# Design review: a minibinder against archaeal V-type ATP synthase subunit C

The starting design is a 79-residue, three-helix minibinder, modelled against a mostly helical surface of subunit C from an archaeal V-type ATP synthase.

Target sequence: MKGGIGMAQSVGKANYSASSARAKSRKSALIDQVRMKQLLQQDVNAISASIADSGYRADLDLYASRLKGAELVEAALSHNLDRDLAEVLHFCTGSVRDQVAIYALRFEFANAKTVLRAIHSGADHEVLRTEILPEENSSNRKWLDMATRSKTLPEAITLMGSSPWGKTLSKLPEGSTLQEMEDALDRAYYADALKSVSLPGSDFTLMRYLRSEIDHKNVINILRSIRQGIDQENIIQIMIPGGRSISKDVLRAMTRETTGPGVVETLAKRSTGFDSEGLMEAIEASEGGSLDPVIQLLAKKRDALLYSMSHRSPVSVLPVVHYIESKTHEVQNLRLLVRGKAAGLSNEVIEEHMR

Starting binder sequence: GARGRYLVRAVEALIRSANFLPASSSDPLLAELRALLVEAEALNREAGDDDEGFAPEFEVLERRIDRIFRRVIFAIRRQ

Backbone model:
């Protein structure tokens, strides 16, 4: 149970070379930036036809008789991503599969968050079971059952039972907000993931990447919490332990700051090896508004980091993780494209937000 | 007319996306989007078939939609 998010050890020999080669081959078939820009110029029906040749045909065909337009594409994207992740796990063996599964467990935690969000917002169940968590992926049925049977967050938590997410959420005080629930799930995921990758036989490179992600989440969480007026004691409780470049002492110093610029100055002065380039400018761009510029900057830095680490460790688990991230980004870009066109937004606005 | 119906549908699509966003982003976005939906529905009713007579009012709401869209879509990317 240590590492304990229900991880079973995989049978067989670790296939670092074979799984890396398969991941790189799959990554080369993803939609590149040039083609993504071409899709941006097309209407939704043309986009649907075009991506059929990029690995989405089976998923589009599954829904073509029932859905059309943006809804068809959204359902196909969600169905495809879940299917593709299952295929990737299937071609990994031994400790490679175990490590990829540690990374992929984030998607189960994301599904738990999706159920909670749907209940909290009163989301349309038909949208949930077709476009977000397609019921044709059997792994989604437990989540849809929870969402259907729950009218309140406490009811959903009860149905989650002894699962990692259920245990995490049941420990929260009565009256906890959705934001507090989501933050607790993030802490639980990273705590279990770091514990699991620390076991003998694990690839050091995944641990290093996970620690870098923790750094970025902590920066964002501090900045958001200061804007929300959350006092320092409670900000400290939100922090995720185990960052790569931001020590516990530096985090504590950052939580004492009362302004975004103060946080960034403390981070830049006191951390070792954290890439803060552009962060002050992003904070300034965020004044009076949302933290979107900061969040986007850090996401770009994280993408660049994974790219660099994957190339420096080409026979490791990182090429597989890099593929999964790249595939997820492709699906997210296609969702953005289709949703933006459905909302009537200009191509310039849509393109600005594509990764 | 068509411009008003399109505006209402655009706001409805953004609400559908925002319903599944992280809580750190979603509550203020949803509140703003719901207010914008009420305003869009009212403008559509007021304009009736005379979209051109209400072009300045439509342009104001369209610019607000563009700004909110950036926030909704960016929140989606943060996952």
């Amino acid at each position: 149970m240590k590492g304990g998010i229900g991880m079973a050890q995989s049978v067989g020999k670790a296939n670092y070379s074979a799984s890396s080669a398969r991941a790189k081959s799959r990554k080369s078939a993803l939609i590149d930036q040039v083609r993504m820009k071409q899709l941006l110029q097309q209407d939704v029906n043309a986009i649907s036809a075009s991506i059929a040749d990029s690995g989405y045909r089976a998923d589009l065909d599954l829904y073509a008789s029932r859905l059309k337009g943006a809804e068809l594409v959204e359902a196909a994207l969600s169905h495809n991503l879940d299917r593709d992740l299952a295929e990737v796990l299937h071609f990994c063996t031994g400790s490679v599969r175990d490590q990829v599964a540690i990374y992929a467990l984030r998607f189960e935690f994301a599904n738990a968050k999706t159920v909670l969000r749907a209940i909290h917002s009163g989301a349309d169940h038909e949208v949930l079971r077709t476009e977000i968590l397609p019921e044709e992926n059997s792994s989604n049925r437990k989540w849809l059952d929870m969402a259907t049977r729950s009218k309140t967050l406490p009811e959903a938590i009860t149905l989650m039972g002894s699962s990692p997410w259920g245990k995490t959420l049941s420990k929260l005080p009565e009256g906890s907000t959705l934001q507090e629930m989501e933050d607790a799930l993030d802490r639980a995921y990273y705590a279990d993931a770091l514990k699991s990758v620390s076991l003998p036989g694990s690839d050091f490179t995944l641990m290093r990447y996970l620690r870098s992600e923790i750094d970025h989440k902590n920066v964002i969480n501090i900045l958001r919490s200061i804007r929300q007026g959350i006092d320092q004691e409670n900000i400290i409780q939100i922090m995720i332990p185990g960052g790569r470049s931001i020590s516990k002492d530096v985090l504590r110093a950052m939580t004492r700051e009362t302004t975004g610029p103060g946080v960034v100055e403390t981070l830049a002065k006191r951390s070792t090896g954290f890439d803060s380039e552009g962060l002050m400018e992003a904070i300034e761009a965020s004044e009076g508004g949302s933290l979107d510029p900061v969040i986007q900057l850090l996401a770009k830095k994280r993408d660049a980091l994974l790219y660099s680490m994957s190339h420096r460790s080409p026979v490791s688990v990182l090429p597989v993780v890099h593929y999964i991230e790249s595939k997820t980004h492709e699906v997210q870009n296609l969702r953005l494209l289709v949703r933006g066109k459905a909302a009537g937004l200009s191509n310039e606005v849509i393109e600005e937000h594509m990764r | 007319g068509a411009r008003g119906r399109y505006l209402v549908r655009a706001v409805e699509a953004l609400i559908r996306s925002a319903n599944f966003l992280p809580a750190s982003s979603s509550d203020p976005l949803l509140a703003e989007l719901r207010a914008l939906l009420v305003e869009a529905e009212a403008l559509n009713r007021e304009a009736g078939d005379d979209d051109e007579g209400f072009a300045p009012e439509f342009e104001v709401l369209e610019r607000r939609i563009d700004r909110i869209f950036r926030r909704v879509i960016f929140a989606i990317r943060r996952q």

On binder helix 1, Y6, A10 and L14 lie beside target A343 and G344, while F20 sits among target A118, A123, V127, L128 and I132. The following loop passes target R117, and helix 2 begins near target L178, E182 and R224. Helix 3 lays F69, I73 and F74 across a patch that includes target L336, L345 and H353.

All structures and mutation effects described here come from computation, not from laboratory measurement. Each mutant is compared with the parent sequence, meaning the best design up to that point.

## R16K+F20K+D66F

Predicted affinity is far lower for R16K+F20K+D66F, and the parent sequence stays. In the parent, binder R16 forms a salt bridge with target E131, F20 occupies a hydrophobic pocket, and D66 only grazes the target. The mutant cannot be placed reliably. Burying a lysine charge in that pocket is a likely cost, although the three effects cannot be separated.

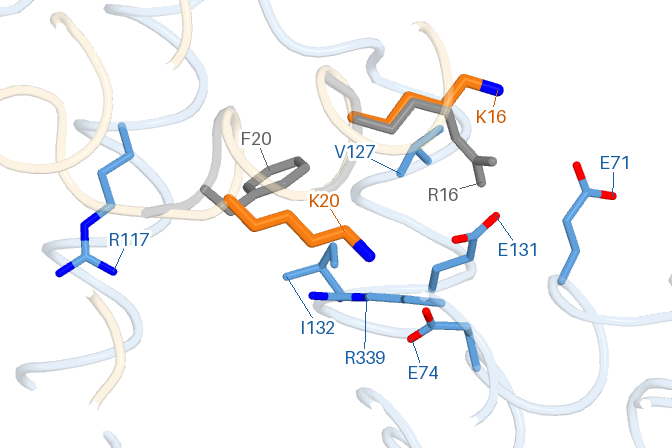
F20K and R16K overlaid on the parent's pose, with old side chains gray, new ones orange, and target residues, including R117, V127, E131 and I132, blue. Only one of the repeated predictions is pictured each time, with dashes for its possible hydrogen bonds; the description keeps to bonds found in a majority of the models.

## A10M+I73S

A10M+I73S is predicted to weaken binding and is dropped. Binder A10 originally rests against target A343, and binder I73 against target L336 and H353. The mutant's contacts are uncertain, but a small polar serine would plausibly leave the target's L336 poorly covered. The methionine may also contribute.

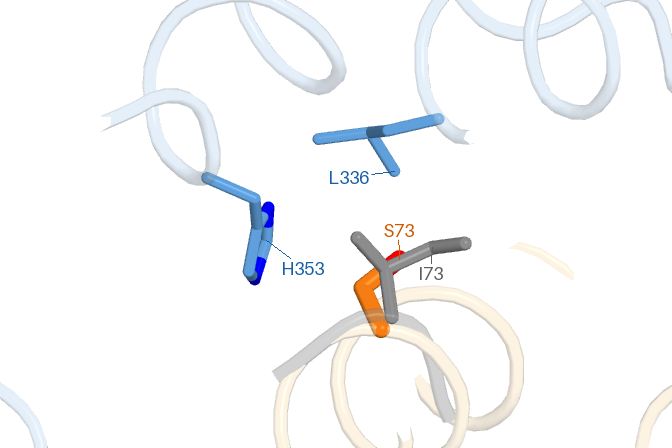
Binder I73S with target L336 and H353.

## F20Y+L21Y

F20Y+L21Y comes out far behind in the prediction and is set aside. In the parent sequence, both binder residues hydrogen-bond through their backbones to target R117; the mutant has no dependable binding geometry. The pocket may not accommodate a hydroxyl at binder position 20, or a ring at 21 may distort the loop.

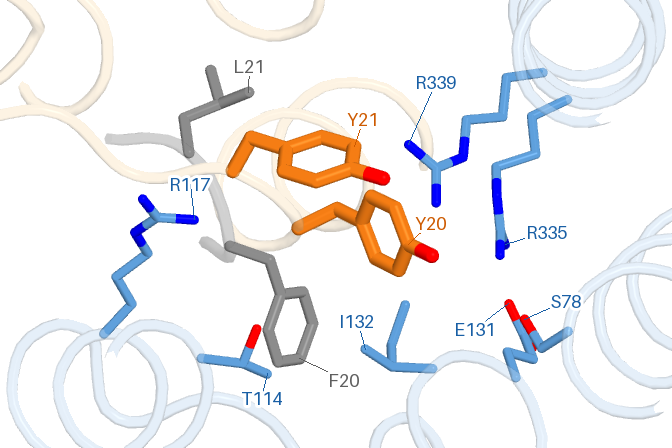
F20Y and L21Y overlaid on the parent's pose, near target T114, R117, I132 and R339.

## N19Y+L21H+P22D

The N19Y+L21H+P22D mutant underperforms in silico, leaving the parent sequence unchanged. Before mutation, binder N19 contacts target S121 and A123, while binder L21 and P22 engage target R117. The new arrangement is unresolved. Proline restricts the backbone, so its removal may loosen this turn, even though aspartate could in principle pair with the target's arginine.

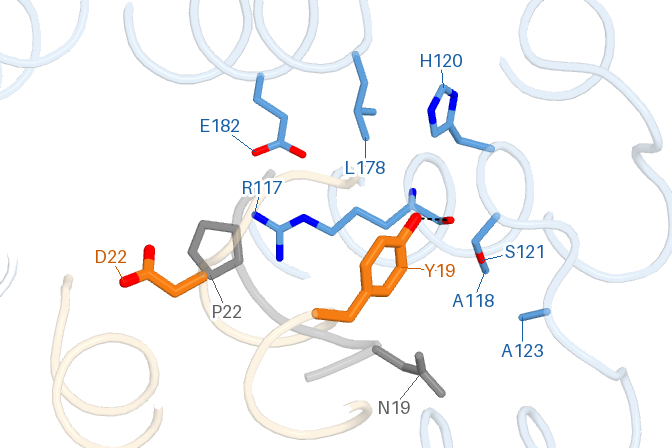
N19Y and P22D beside target R117, H120, S121 and A123.

## Y6K+R77W

Y6K+R77W leaves predicted affinity about the same and is not adopted. Binder K6 loses the tyrosine's hydrogen bond to the backbone of target G344. Binder W77 gives up a hydrogen bond to target N333 but lies against target Q296, A299 and R355, and no longer puts a positive charge beside that arginine. These gains and losses may cancel.

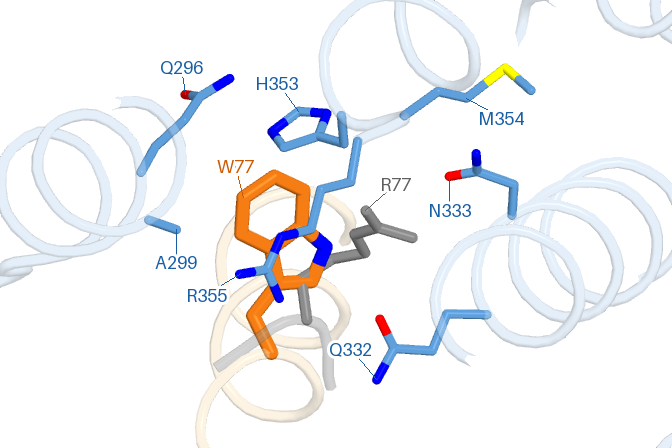
R77W among target Q296, A299, N333 and R355.

## A10R+R78N

A10R+R78N is predicted to strengthen binding and becomes the parent sequence. Where alanine simply touched target A343, binder R10 hydrogen-bonds to its backbone. Binder N78 keeps the contact with target I295, while the salt bridge from binder R16 to target E131 disappears. Arginine suits an exposed backbone carbonyl at a helix end, which may explain the gain, but neither mutation is tested alone.

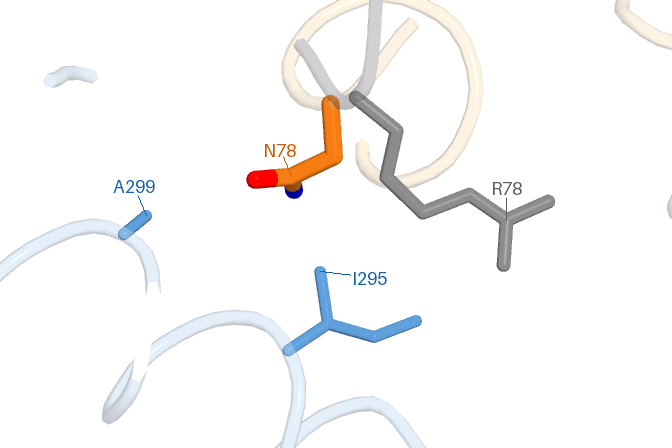
R78N next to target I295 and A299.

## F20E+F69Y

With F20E+F69Y, predicted affinity is much lower, so neither mutation is kept. The parent's F20 fills its nonpolar pocket, and its F69 covers target G340, A343 and L345. No trustworthy pose emerges for the mutant. Both sites become more polar, and stripping water from a glutamate at binder position 20 is probably especially costly.

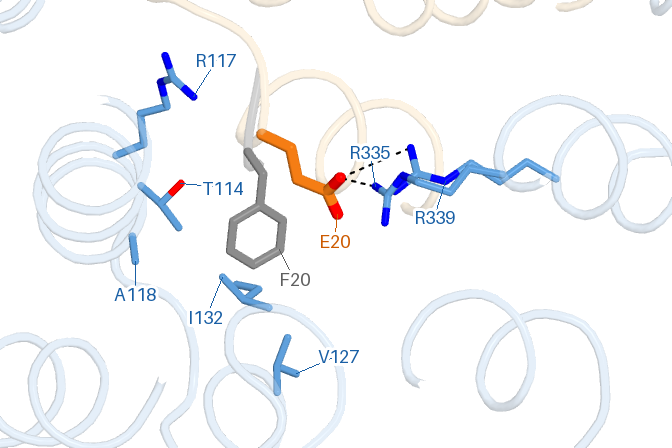
F20E with target R117, A118, V127 and I132.

## A23N+L30Q

A23N+L30Q is predicted to diminish binding sharply and is discarded. Binder A23 normally nestles against target L178 and Q179, its backbone bonded to target E182, whereas binder L30 only brushes target S121. The mutant's placement is too uncertain to show a cause. Asparagine might crowd the start of helix 2, or glutamine might destabilize the binder's own fold.

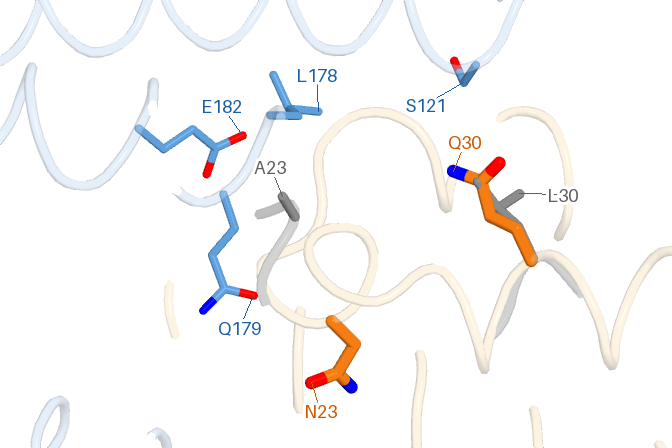
A23N and L30Q overlaid on the parent's pose, with target S121, L178, Q179 and E182.

## F20L+F69L

F20L+F69L comes out behind in the prediction, and the parent sequence stands. Binder L20 retains the backbone hydrogen bond to target R117 but no longer reaches target V127. Binder L69 keeps target A343 and L345 but loses G340, and binder R70 parts from target H353. Both replacements are hydrophobic, which suggests that size or shape matters at one site at least.

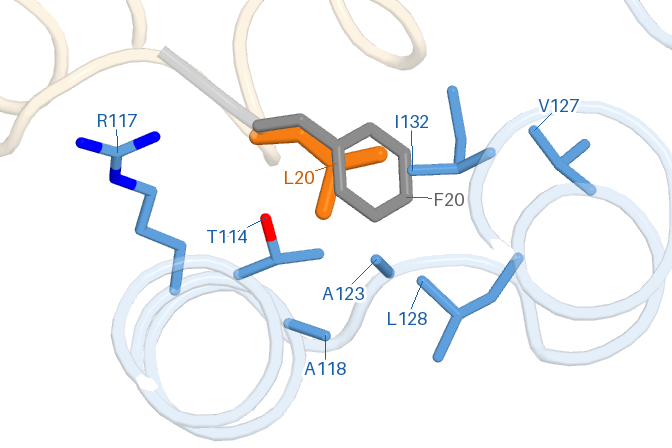
F20L surrounded by target A118, A123, V127, L128 and I132.

## L21D+P22W+L30S

In silico, L21D+P22W+L30S underperforms by a wide margin and is rejected. It replaces both binder loop residues that meet target R117, along with the peripheral binder L30, and its own contacts cannot be assigned with confidence. Exchanging proline for a bulky ring while making two leucines polar could disrupt the local fold.

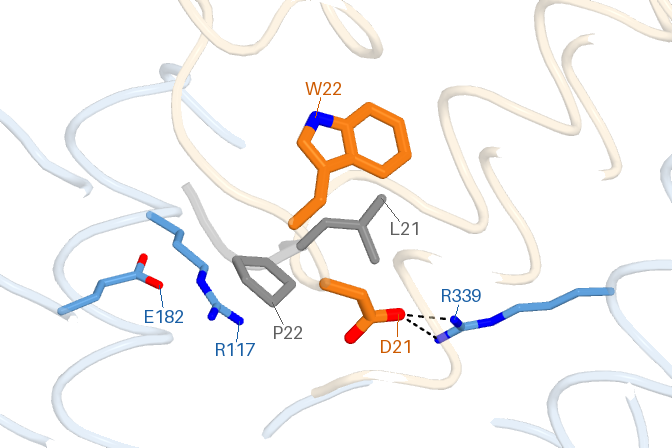
P22W and L21D near target R117, E182 and R339.

## L21H+N78E

Predicted affinity is lower for L21H+N78E, which is not carried forward. Binder H21 loses the backbone hydrogen bond to target R117, and binder E78 only skims target I295. Helix 1 gains contacts around target A343 and G344, but binder R70, R77 and Q79 lose theirs with target H353, N333 and R117, respectively. The binder may be shifting at the expense of its C-terminal end.

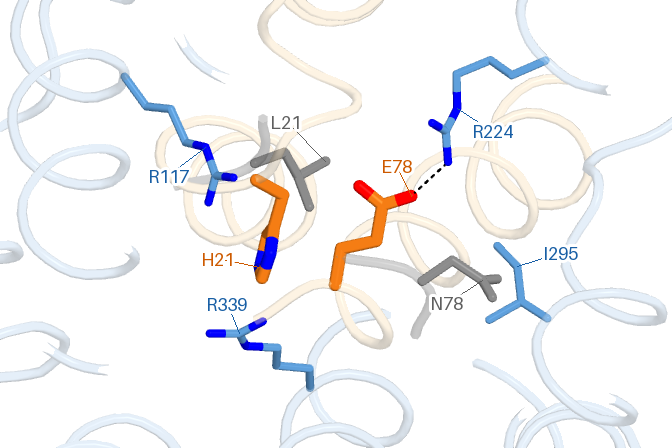
N78E and L21H with target R117, R224, I295 and R339, the parent binder overlaid on the mutant's pose.

## F74N+R77Y

F74N+R77Y comes out roughly level in the prediction, so the parent sequence is retained. Binder N74 trades the ring's broad contact for hydrogen bonds to target D292 and H353. Binder Y77 bonds to the backbone of target Q332 in place of N333. Polar contacts may therefore be able to substitute for the ring at 74, though the tyrosine could be masking a gain or a loss.

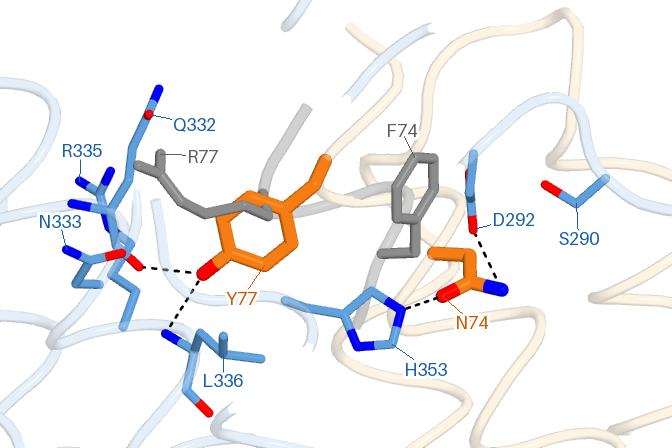
R77Y and F74N with target D292, Q332, N333 and H353.

## F20L+L21V

F20L+L21V is predicted to diminish binding and is passed over. Binder L20 keeps its backbone bond to target R117 but, within the pocket, holds only target I132. Binder V21 scarcely reaches target R117. New contacts from binder A23 and S24 apparently do not compensate. As with F20L+F69L, an underfilled pocket is a reasonable explanation.

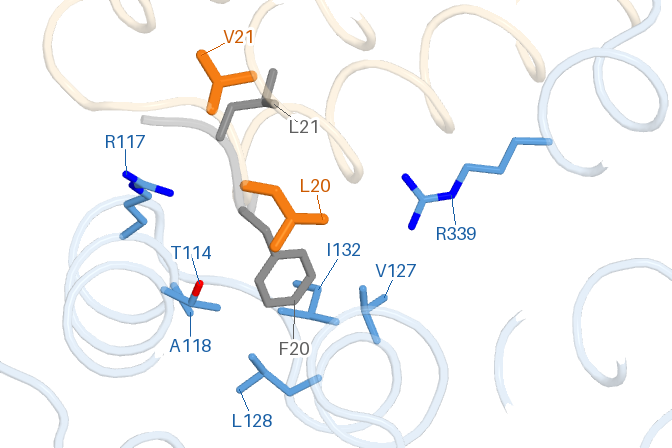
F20L and L21V beside target R117, V127, L128 and I132.

## F69M+F74T

F69M+F74T comes out far ahead in the prediction and takes over as the parent sequence. Binder M69 keeps target A343 and L345, while binder T74 touches target D292 and hydrogen-bonds to target H353. Binder R77 now forms a salt bridge with target D292, contacts Q296 and bonds to the backbone of E352. Removing the ring at 74 may make room for this network, although M69 could share the credit. The backbone bond from binder L21 to target R117 is lost, so it appears dispensable.

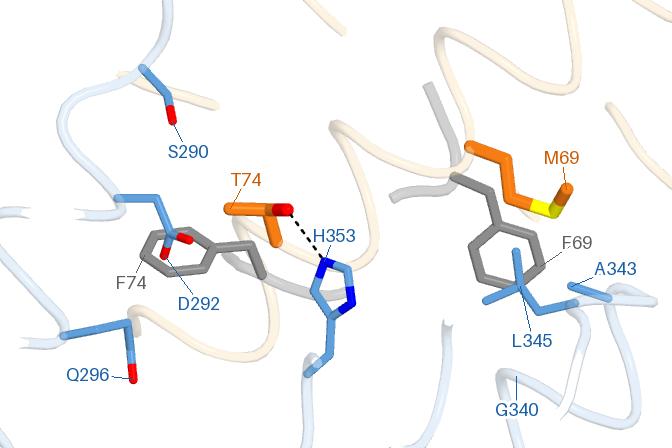
F69M and F74T with target D292, Q296, A343, L345 and H353.

## S24E+M69G+I73L

S24E+M69G+I73L is predicted to boost binding greatly, and all three mutations are kept. Binder E24 replaces a glancing serine contact with a salt bridge to target R224. Binder G69 makes almost no contact, but L73 adds target I350 to L336, L345 and H353. Binder R10 gains a hydrogen bond to the backbone of target G344, while binder A23 loses its bond to target E182. Charge pairing and a closer fit of helix 3 are both plausible causes, and glycine may be helpful or merely tolerated.

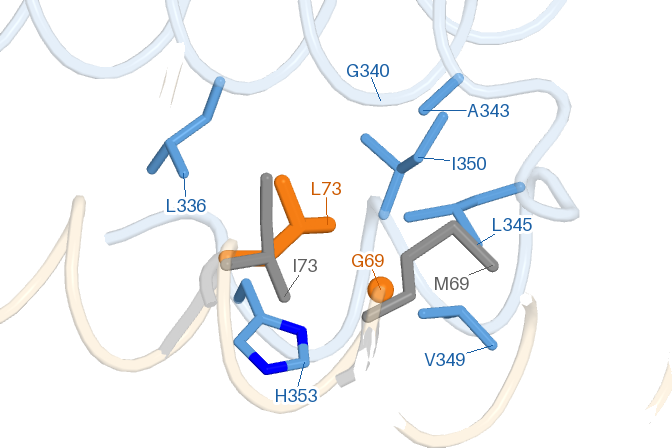
I73L and M69G facing target L336, L345, I350 and H353.

## A10R+S24E+F69G+I73L+F74T+R78N

This combination is the best design overall, with a confidently modelled interface and far higher predicted affinity than the start.

Final binder sequence: GARGRYLVRRVEALIRSANFLPAESSDPLLAELRALLVEAEALNREAGDDDEGFAPEFEVLERRIDRIGRRVLTAIRNQ

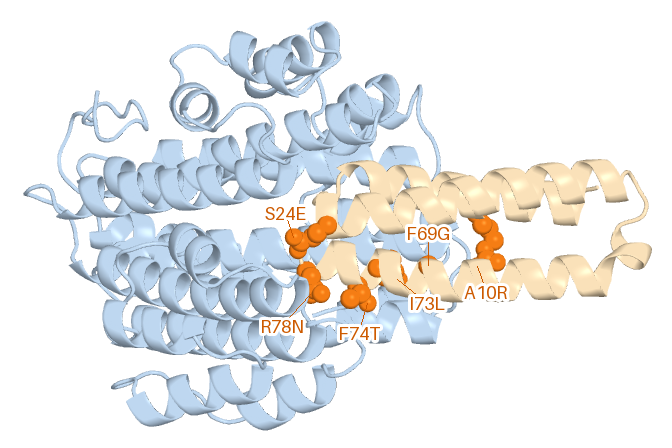
The whole final complex, with the target pale blue, the binder pale orange, and side chains that differ from the start as orange spheres.

## What the predictions favor

The predictions favor two hydrophobic anchors on the binder. One is phenylalanine at 20, filling the pocket of target A118, A123, V127, L128 and I132. The other is an aliphatic residue at 73, with leucine reaching target L336, L345, I350 and H353. A large side chain at binder position 69 appears unnecessary, at least alongside L73.

Around these anchors, the favored binder side chains are polar and matched to their neighbors: arginine at 10 for the backbone of target A343 and G344, glutamate at 24 for target R224, and threonine at 74, arginine at 77 and asparagine at 78 for the surface formed by target D292, Q296 and H353.

The predictions argue against charged residues, tyrosine or leucine at binder position 20, and against replacing the binder's L21 or P22. Mutants carrying serine at 73, asparagine at 23 or a polar residue at 30 also fall behind. Every mutant combines several mutations, so each of these preferences remains an inference.